# Mutating a minibinder against a MarR-type helix-turn-helix protein

The binder covers a mostly helical surface of its target, an HTH marR-type domain-containing protein. This surface offers hydrophobic patches, a polar threonine and histidine site at the start of a helix, and several charged side chains. The 64-residue binder meets it mainly with its second and third helices. All structures and binding outcomes here come from computation, not measurement.

Target sequence: MDRKIGYEIREFQQLLNRRIEAQREASEVSLTHTQTRIVLFISKQKGPVFQRDIEKELSVRRSTATEMLNVLERDSIIERKRVDFDARLKEVVLTEKAKSFITAMKKDIQGTEALLRKNVDPNDLDVFFNVLDQIRENLR

Starting binder: RSIAELYDEAKELLKEGRINEFFFTFDKYEEALKEAGLDELYKAARRPFYFYAYFFLQKYLFSQ

Modelled complex:
């Protein structure tokens, strides 16, 4: 029996995709691509985030960023709050809905990783990753 | 704006390499599908994003 590496990876990917789809369909929170991009950006920032930061991060015109933020606020993904030192500036802040999405995705990712590792010897897993590294290098 | 027009606009943005504007226009296309009751088309349009989002988020939430 002659197993093919590419066929095995495709079969694995199909199984993983079914799990990811099931997780997303079961989720109470569904974000668009734009909402996800902006939520992740805000979540990684150490300080307050303003519209101009999003304009720069996404490389979009001010009018486009305004429209994006209006949609996110309509959908309860963000709130815009005045800052104490300048009433003209509004900080863009994640809602509990947006934070719940991040938490749910982290839980889903961690749960899937734990499932993939179930009953796998850690030493065998190290060898597996080394083999994958060599195979990827061969494709370069 | 019609479903077809949103799709055509998204295609042009992608051709021009305006990726974030493409995704924003594609979000509107998906919403229009859902509002029109085209549930199977809506699910099909969303499916590639589920996969992308999982691995993209894994990279950005857990890597460093």
């Amino acid at each position: 029996m002659d197993r093919k590496i590419g066929y095995e990876i495709r079969e694995f990917q199909q199984l993983l995709n079914r799990r990811i789809e099931a997780q997303r369909e079961a989720s109470e929170v569904s974000l668009t691509h734009t909402q996800t991009r902006i939520v992740l950006f805000i979540s990684k920032q150490k300080g307050p985030v303003f519209q101009r930061d999003i304009e720069k991060e996404l490389s979009v015109r001010r009018s486009t960023a305004t429209e994006m933020l209006n949609v996110l606020e309509r959908d309860s993904i963000i709130e815009r709050k005045r800052v104490d030192f300048d009433a003209r500036l509004k900080e863009v802040v994640l809602t509990e809905k947006a934070k719940s999405f991040i938490t749910a995705m982290k839980k889903d990712i961690q749960g899937t990783e734990a499932l993939l590792r179930k009953n796998v010897d850690p030493n065998d897993l190290d060898v597996f990753f080394n083999v994958l590294d060599q195979i990827r290098e061969n494709l370069r | 704006r019609s479903i077809a027009e949103l799709y055509d606009e998204a295609k042009e943005l992608l051709k021009e390499g305006r990726i974030n504007e493409f995704f924003f226009t594609f979000d509107k296309y998906e919403e229009a599908l859902k509002e029109a009751g085209l549930d199977e088309l809506y699910k099909a349009a969303r499916r590639p994003f589920y996969f992308y989002a999982y691995f993209f988020l894994q990279k950005y939430l857990f890597s460093q």

Each variant is made from the current lead, the best binder so far, and compared with it. Mutations carry forward only when a variant becomes the lead.

1. What happens when the starting binder receives Phe23Pro, Phe24Met and Tyr52Trp? Predicted binding is much weaker, and no reliable complex emerges. Binder Phe23 and Tyr52 originally rest against target His33, while Phe24 covers target Thr34, Glu67, Met68 and Val71. Proline may disturb helix 2, though its effect is not isolated.

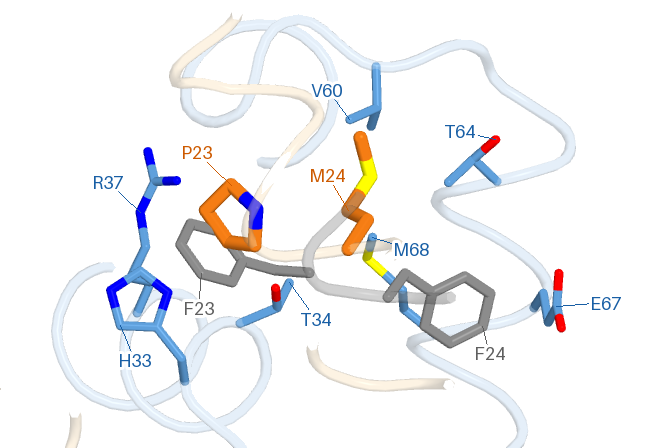
Phe23Pro and Phe24Met near target His33, Thr34 and Met68, with old side chains gray, new ones orange and target residues blue. Dashes in these pictures mark polar contacts in a single prediction; the text counts only contacts that most of the models share.

2. How do Phe23Asp and Phe51Met fare? The modelled interaction gets weaker. Asp23 still touches target His33 and adds a salt bridge to target Arg37, and Met51 keeps the contacts with target Asn17 and Ile20. The new charge pair may not make up for the lost aromatic surface.

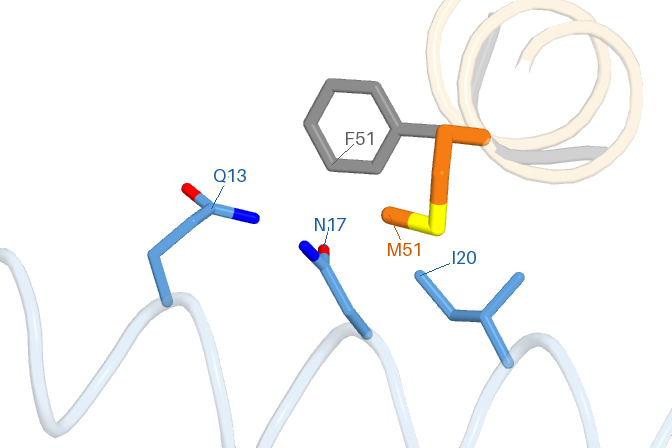
Phe51Met beside target Gln13, Asn17 and Ile20.

3. What follows from Tyr54His with Phe62Gln? Predicted binding is essentially unchanged. Histidine preserves the tyrosine's packing against target Ile20, Ile109 and Thr112. Gln62 gives up target Lys106, Ile109 and Gln110, suggesting that this binder loop position contributes little.

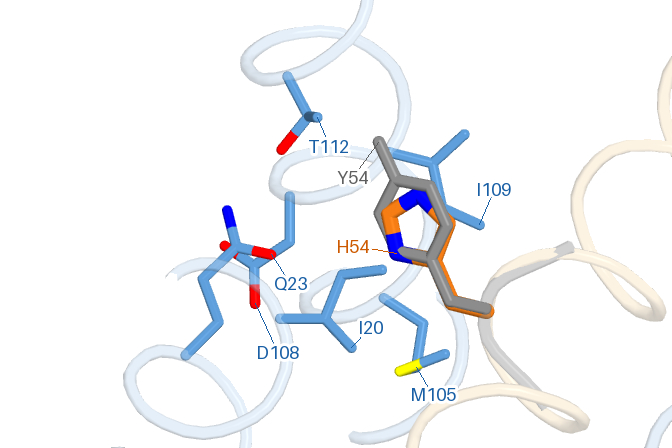
Tyr54His among target Ile20, Ile109 and Thr112.

4. What do Asn20Glu and Phe49Asp do together? They reduce predicted binding. Glu20 trades hydrogen bonds to target Arg37 and the Leu58 backbone for a salt bridge with Arg37. Asp49 keeps target Thr32 but loses His33 and Thr36, and binder Asp27 loses its hydrogen bonds to the target backbone. Either mutation could be responsible.

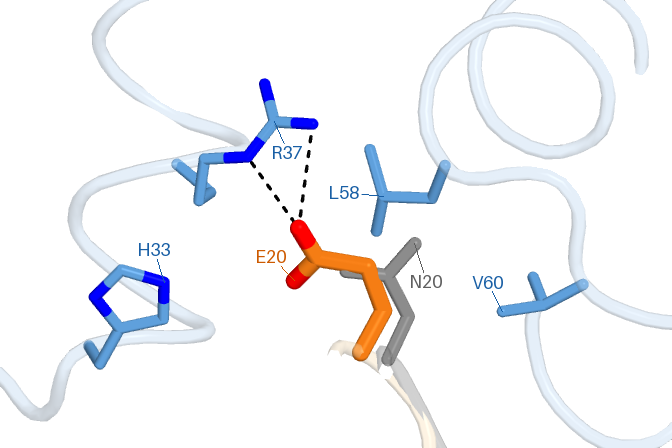
Asn20Glu near target Arg37 and Leu58.

5. How does the binder respond to Glu31Pro, Tyr60Phe and Phe62Trp? Predicted binding is greatly reduced, and the binder's placement becomes uncertain. Proline removes the carboxylate that pairs with target Arg74 and may distort helix 2. The other mutations, at positions facing target Lys44 and Ile109, could also contribute.

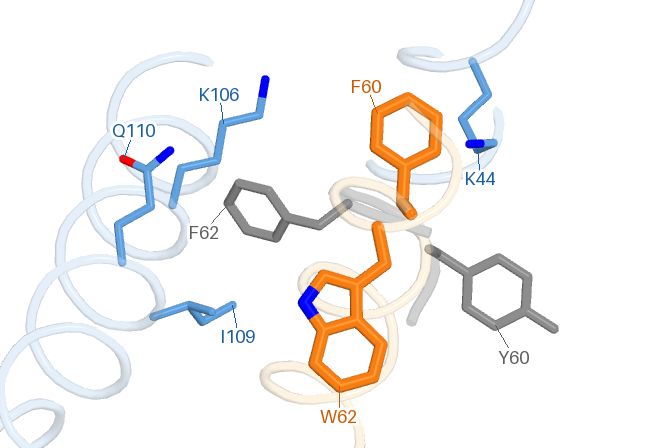
Tyr60Phe and Phe62Trp laid onto the earlier design's pose, near target Lys44, Lys106, Ile109 and Gln110.

6. What is the effect of Phe24Leu plus Tyr54Asp? The modelled interaction gets far weaker, leaving no trustworthy bound structure. Binder Tyr54 lies against target Ile20 and Ile109, where histidine was tolerated. A short, charged aspartate plausibly suits these hydrophobic neighbours poorly, although Leu24 may share the blame.

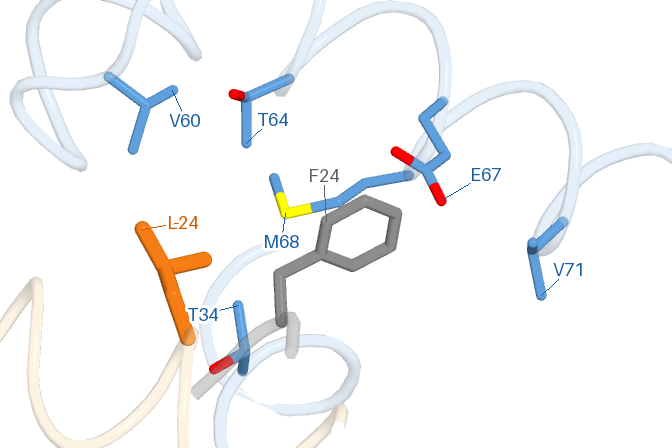
Phe24Leu facing target Thr34, Glu67, Met68 and Val71.

7. What about Asn20Phe with Tyr50Arg? Predicted binding is much weaker, with no dependable arrangement to inspect. Phenylalanine cannot reproduce the asparagine's side-chain hydrogen bonds to target Arg37 and Leu58. Arginine replaces a ring lying against target Glu21 and Arg24, and might be repelled by the latter.

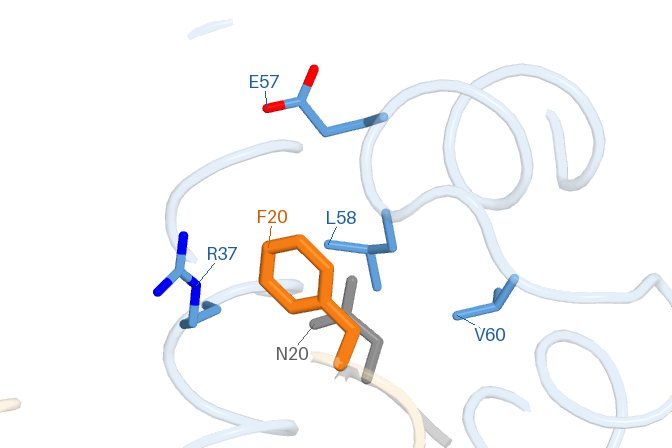
Asn20Phe beside target Arg37, Leu58 and Val60.

8. How do Phe55Leu and Leu61Gln compare with the current lead? Their predicted binding is weaker. The smaller Leu55 loses steady contact with target Leu16 and Ile20, as does the polar Gln61 with target Leu40 and Lys106. Lost hydrophobic packing along helix 3 is the likely cost.

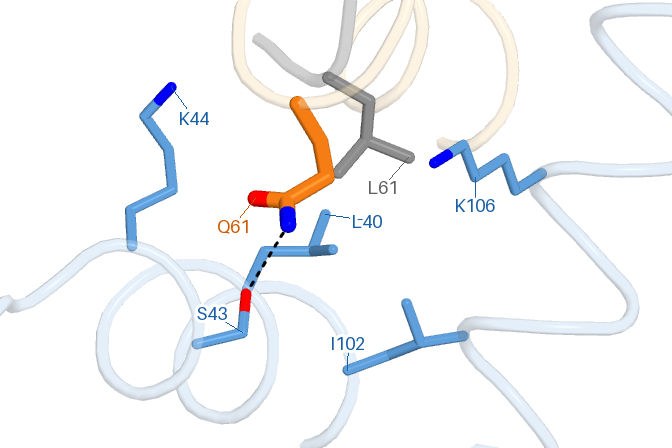
Leu61Gln near target Leu40, Ile102 and Lys106.

9. What comes of Asp27Leu, Tyr52Thr and Phe55Tyr? Predicted binding is sharply reduced, and the complex cannot be modelled with confidence. Binder Asp27 hydrogen-bonds to target Thr32 and Thr34 and to the backbone of His33 and Thr34, which leucine's side chain cannot do. Changes facing target His33 and Leu16 may add to the loss.

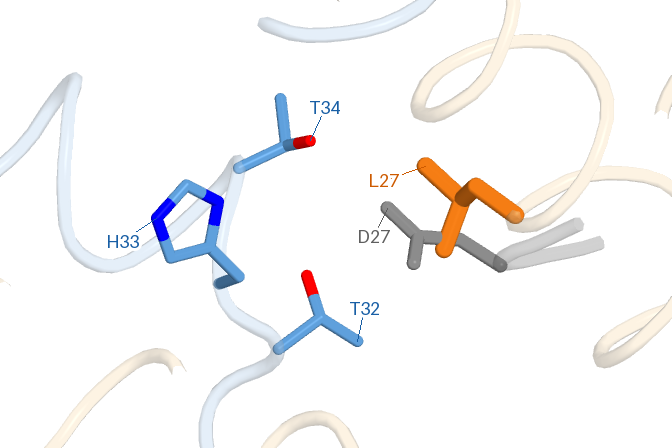
Asp27Leu at target Thr32, His33 and Thr34.

10. What does Phe24Glu do alone? Predicted binding stays about the same. Glu24 only grazes target Thr34, Val60 and Met68, and the binder shifts, losing its salt bridges to target Glu67 and Arg74. Binder Phe26, Asp27 and Glu30 gain contacts with target His33, which may compensate.

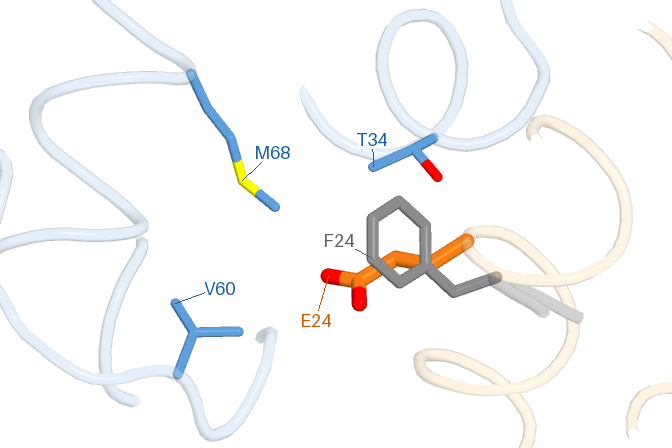
Phe24Glu near target Thr34, Val60 and Met68, with the old binder laid onto the new pose.

11. Where do Glu31Asp and Tyr60Phe leave the binder? The modelled interaction gets weaker. Asp31 loses the salt bridge to target Arg74, presumably because it is too short. Phe60 rests against target Lys44, where the Tyr60 backbone made a hydrogen bond. The two effects cannot be separated.

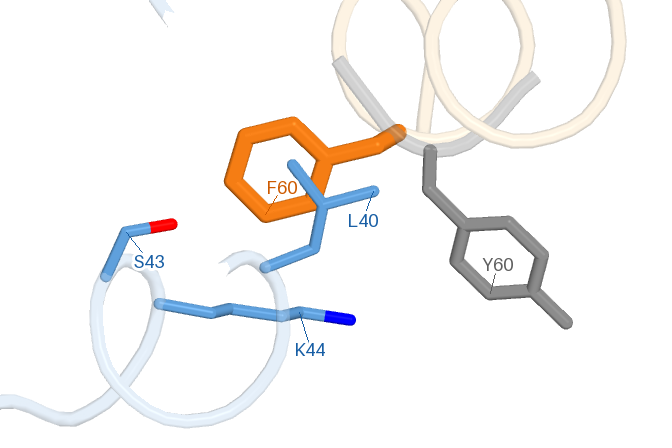
Tyr60Phe beside target Leu40, Ser43 and Lys44.

12. How does a variant with Asp27Ala and Tyr50Asp behave? Its predicted binding is far weaker. Ala27 still touches target Thr32 but loses the whole hydrogen-bond network, while Asp50 keeps target Arg24 and loses target Glu21. The missing network is a plausible cause, as is placing an acid near that glutamate.

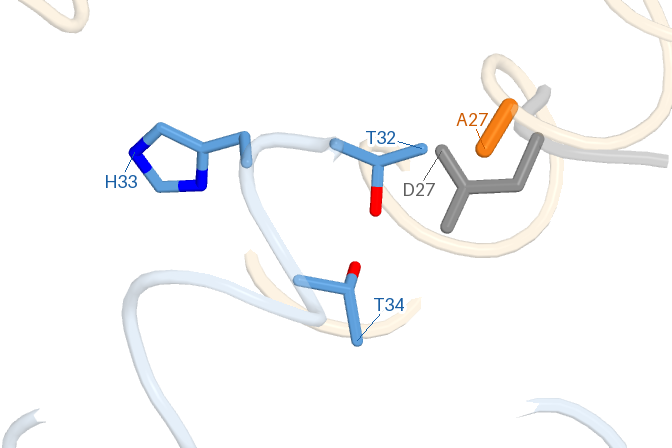
Asp27Ala at target Thr32, His33 and Thr34.

13. What does Arg47Tyr change? Predicted binding is greatly reduced. The salt bridge to target Glu21 disappears, and tyrosine merely brushes that residue and target Asn17. Binder Asp27 and Phe49 also lose contacts with target His33. The charge pair probably helps seat the wider interface.

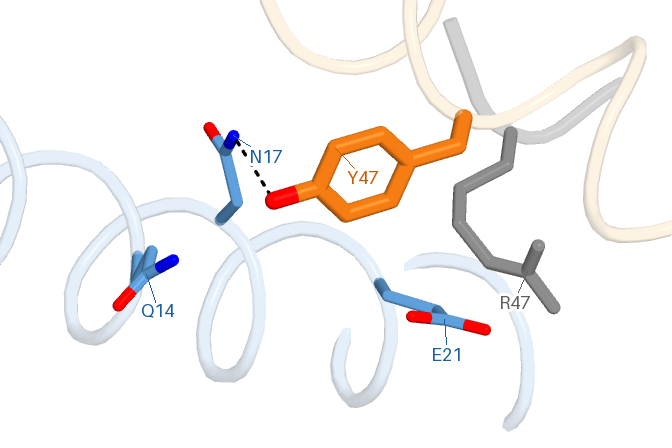
Arg47Tyr near target Gln14, Asn17 and Glu21.

14. And Arg46Met, one position earlier? The modelled interaction gets much weaker. Arginine hydrogen-bonds to target Ser30 and the Leu31 backbone, whereas methionine makes no lasting contact. Binder Asp27 also loses its bond to the target His33 backbone. This target loop appears to favor a hydrogen-bond donor.

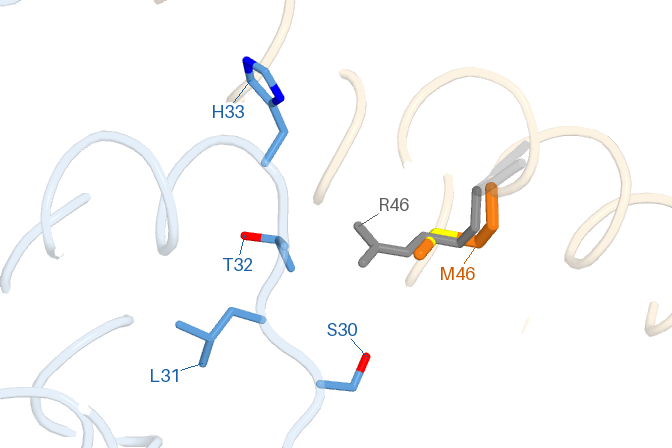
Arg46Met beside target Ser30, Leu31 and Thr32.

15. What results from Asp8Glu, Asp27Glu and Ala53Gln? Predicted binding is improved, and this variant becomes the current lead. Glu27 retains the aspartate's hydrogen bonds and adds packing against target Thr34. Where alanine only skimmed target Met105, Gln53 hydrogen-bonds to target Thr36 and the Leu31 backbone. Binder position 8 has no stable contact either way, so the gain more likely comes from one or both of the others.

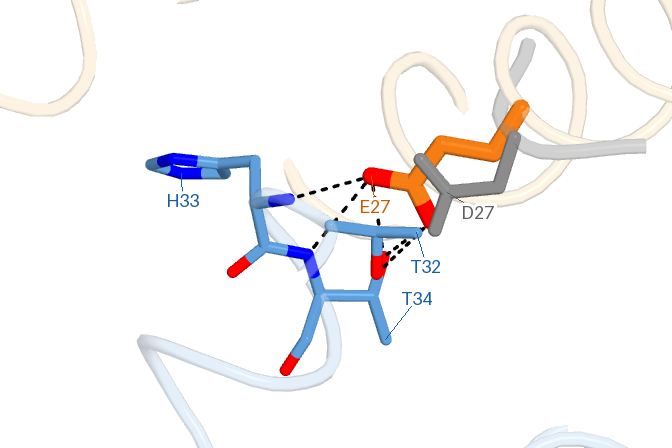
Asp27Glu at target Thr32, His33 and Thr34.

16. How does Tyr50Ile affect the new lead? Predicted binding is stronger, so the mutation is kept. Isoleucine stays against target Arg24 and gives up the tyrosine's contact with target Glu21. The contacts alone do not explain the gain.

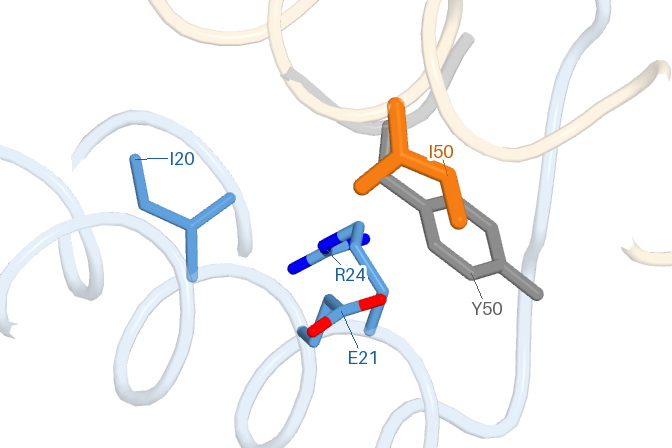
Tyr50Ile near target Ile20, Glu21 and Arg24.

17. What happens with Phe24Ser? The modelled interaction gets far weaker. The ring's packing against target Thr34, Glu67, Met68 and Val71 gives way to glancing contacts. Binder Glu21 leaves target Val60, and binder Glu31 loses target Arg74. Unlike Phe24Glu, this mutation brings no new contacts elsewhere, which may explain the difference.

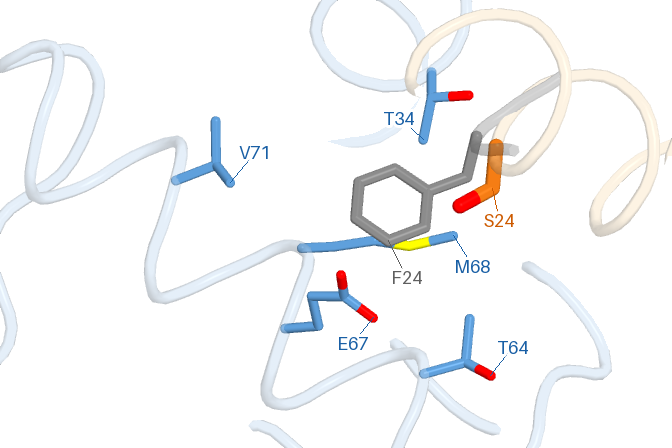
Phe24Ser facing target Thr34, Thr64 and Met68.

18. What do Gln53Asn and Tyr60Lys bring? Predicted binding is improved, and both are kept. Asn53 exchanges the hydrogen bond to the target Leu31 backbone for one to His33, keeps the bond to Thr36, and nestles against both. Lys60 still touches target Leu40 but loses the current lead's bond to that backbone and its contact with target Lys44. A closer fit at position 53 may be responsible, though neither mutation is tested alone.

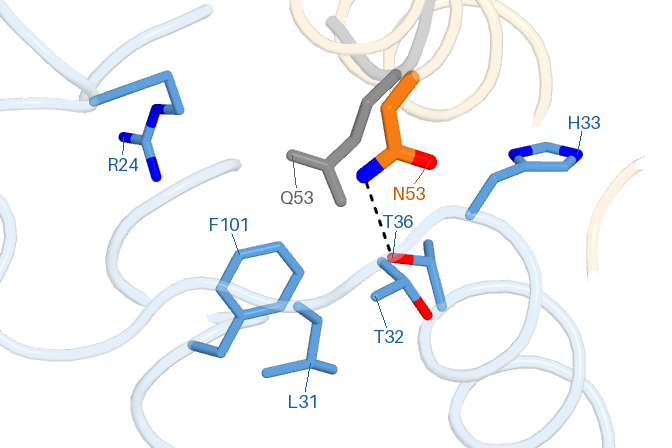
Gln53Asn among target Leu31, His33 and Thr36.

The best design carries Asp8Glu, Asp27Glu, Tyr50Ile, Ala53Asn and Tyr60Lys. Its predicted binding is much stronger than the starting binder's, and its interface is modelled with confidence.

Final binder: RSIAELYEEAKELLKEGRINEFFFTFEKYEEALKEAGLDELYKAARRPFIFYNYFFLQKKLFSQ

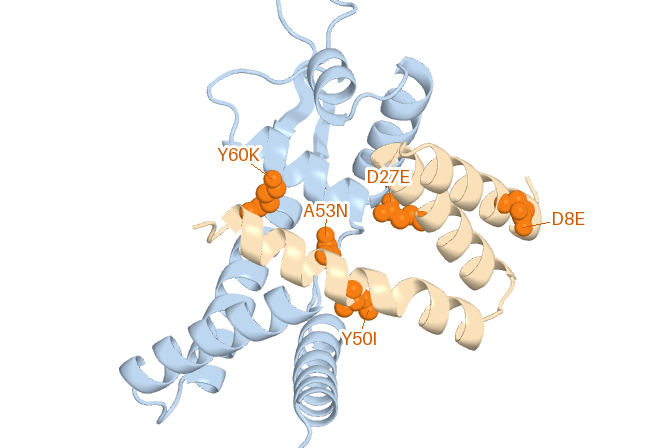
The final complex, with the target pale blue, the binder pale orange and side chains that differ from the start as orange spheres.

The predictions favor a binder that meets target Thr32, His33, Thr34 and Thr36 with polar groups: a carboxylate at binder position 27 and an amide at 53, glutamate and asparagine in the best design. They also favor binder Arg47 opposite target Glu21 and, less certainly, binder Glu31 opposite target Arg74. Binder Arg46 matters in the starting design, although it has no steady contact in the final one.

Around this polar centre, the favored designs keep large hydrophobic side chains: binder Phe51, Tyr54 and Phe55 around target Ile20, binder Phe56, Leu57 and Leu61 further along helix 3, and binder Phe24 over target Met68 and Val71. Isoleucine is preferred to tyrosine at binder position 50, while loop position 62 seems permissive. The predictions argue against removing the Phe24 ring without compensating contacts. On the evidence of combined mutations only, they also discourage proline in helix 2, nonpolar residues at 27, and aspartate in place of interface aromatics.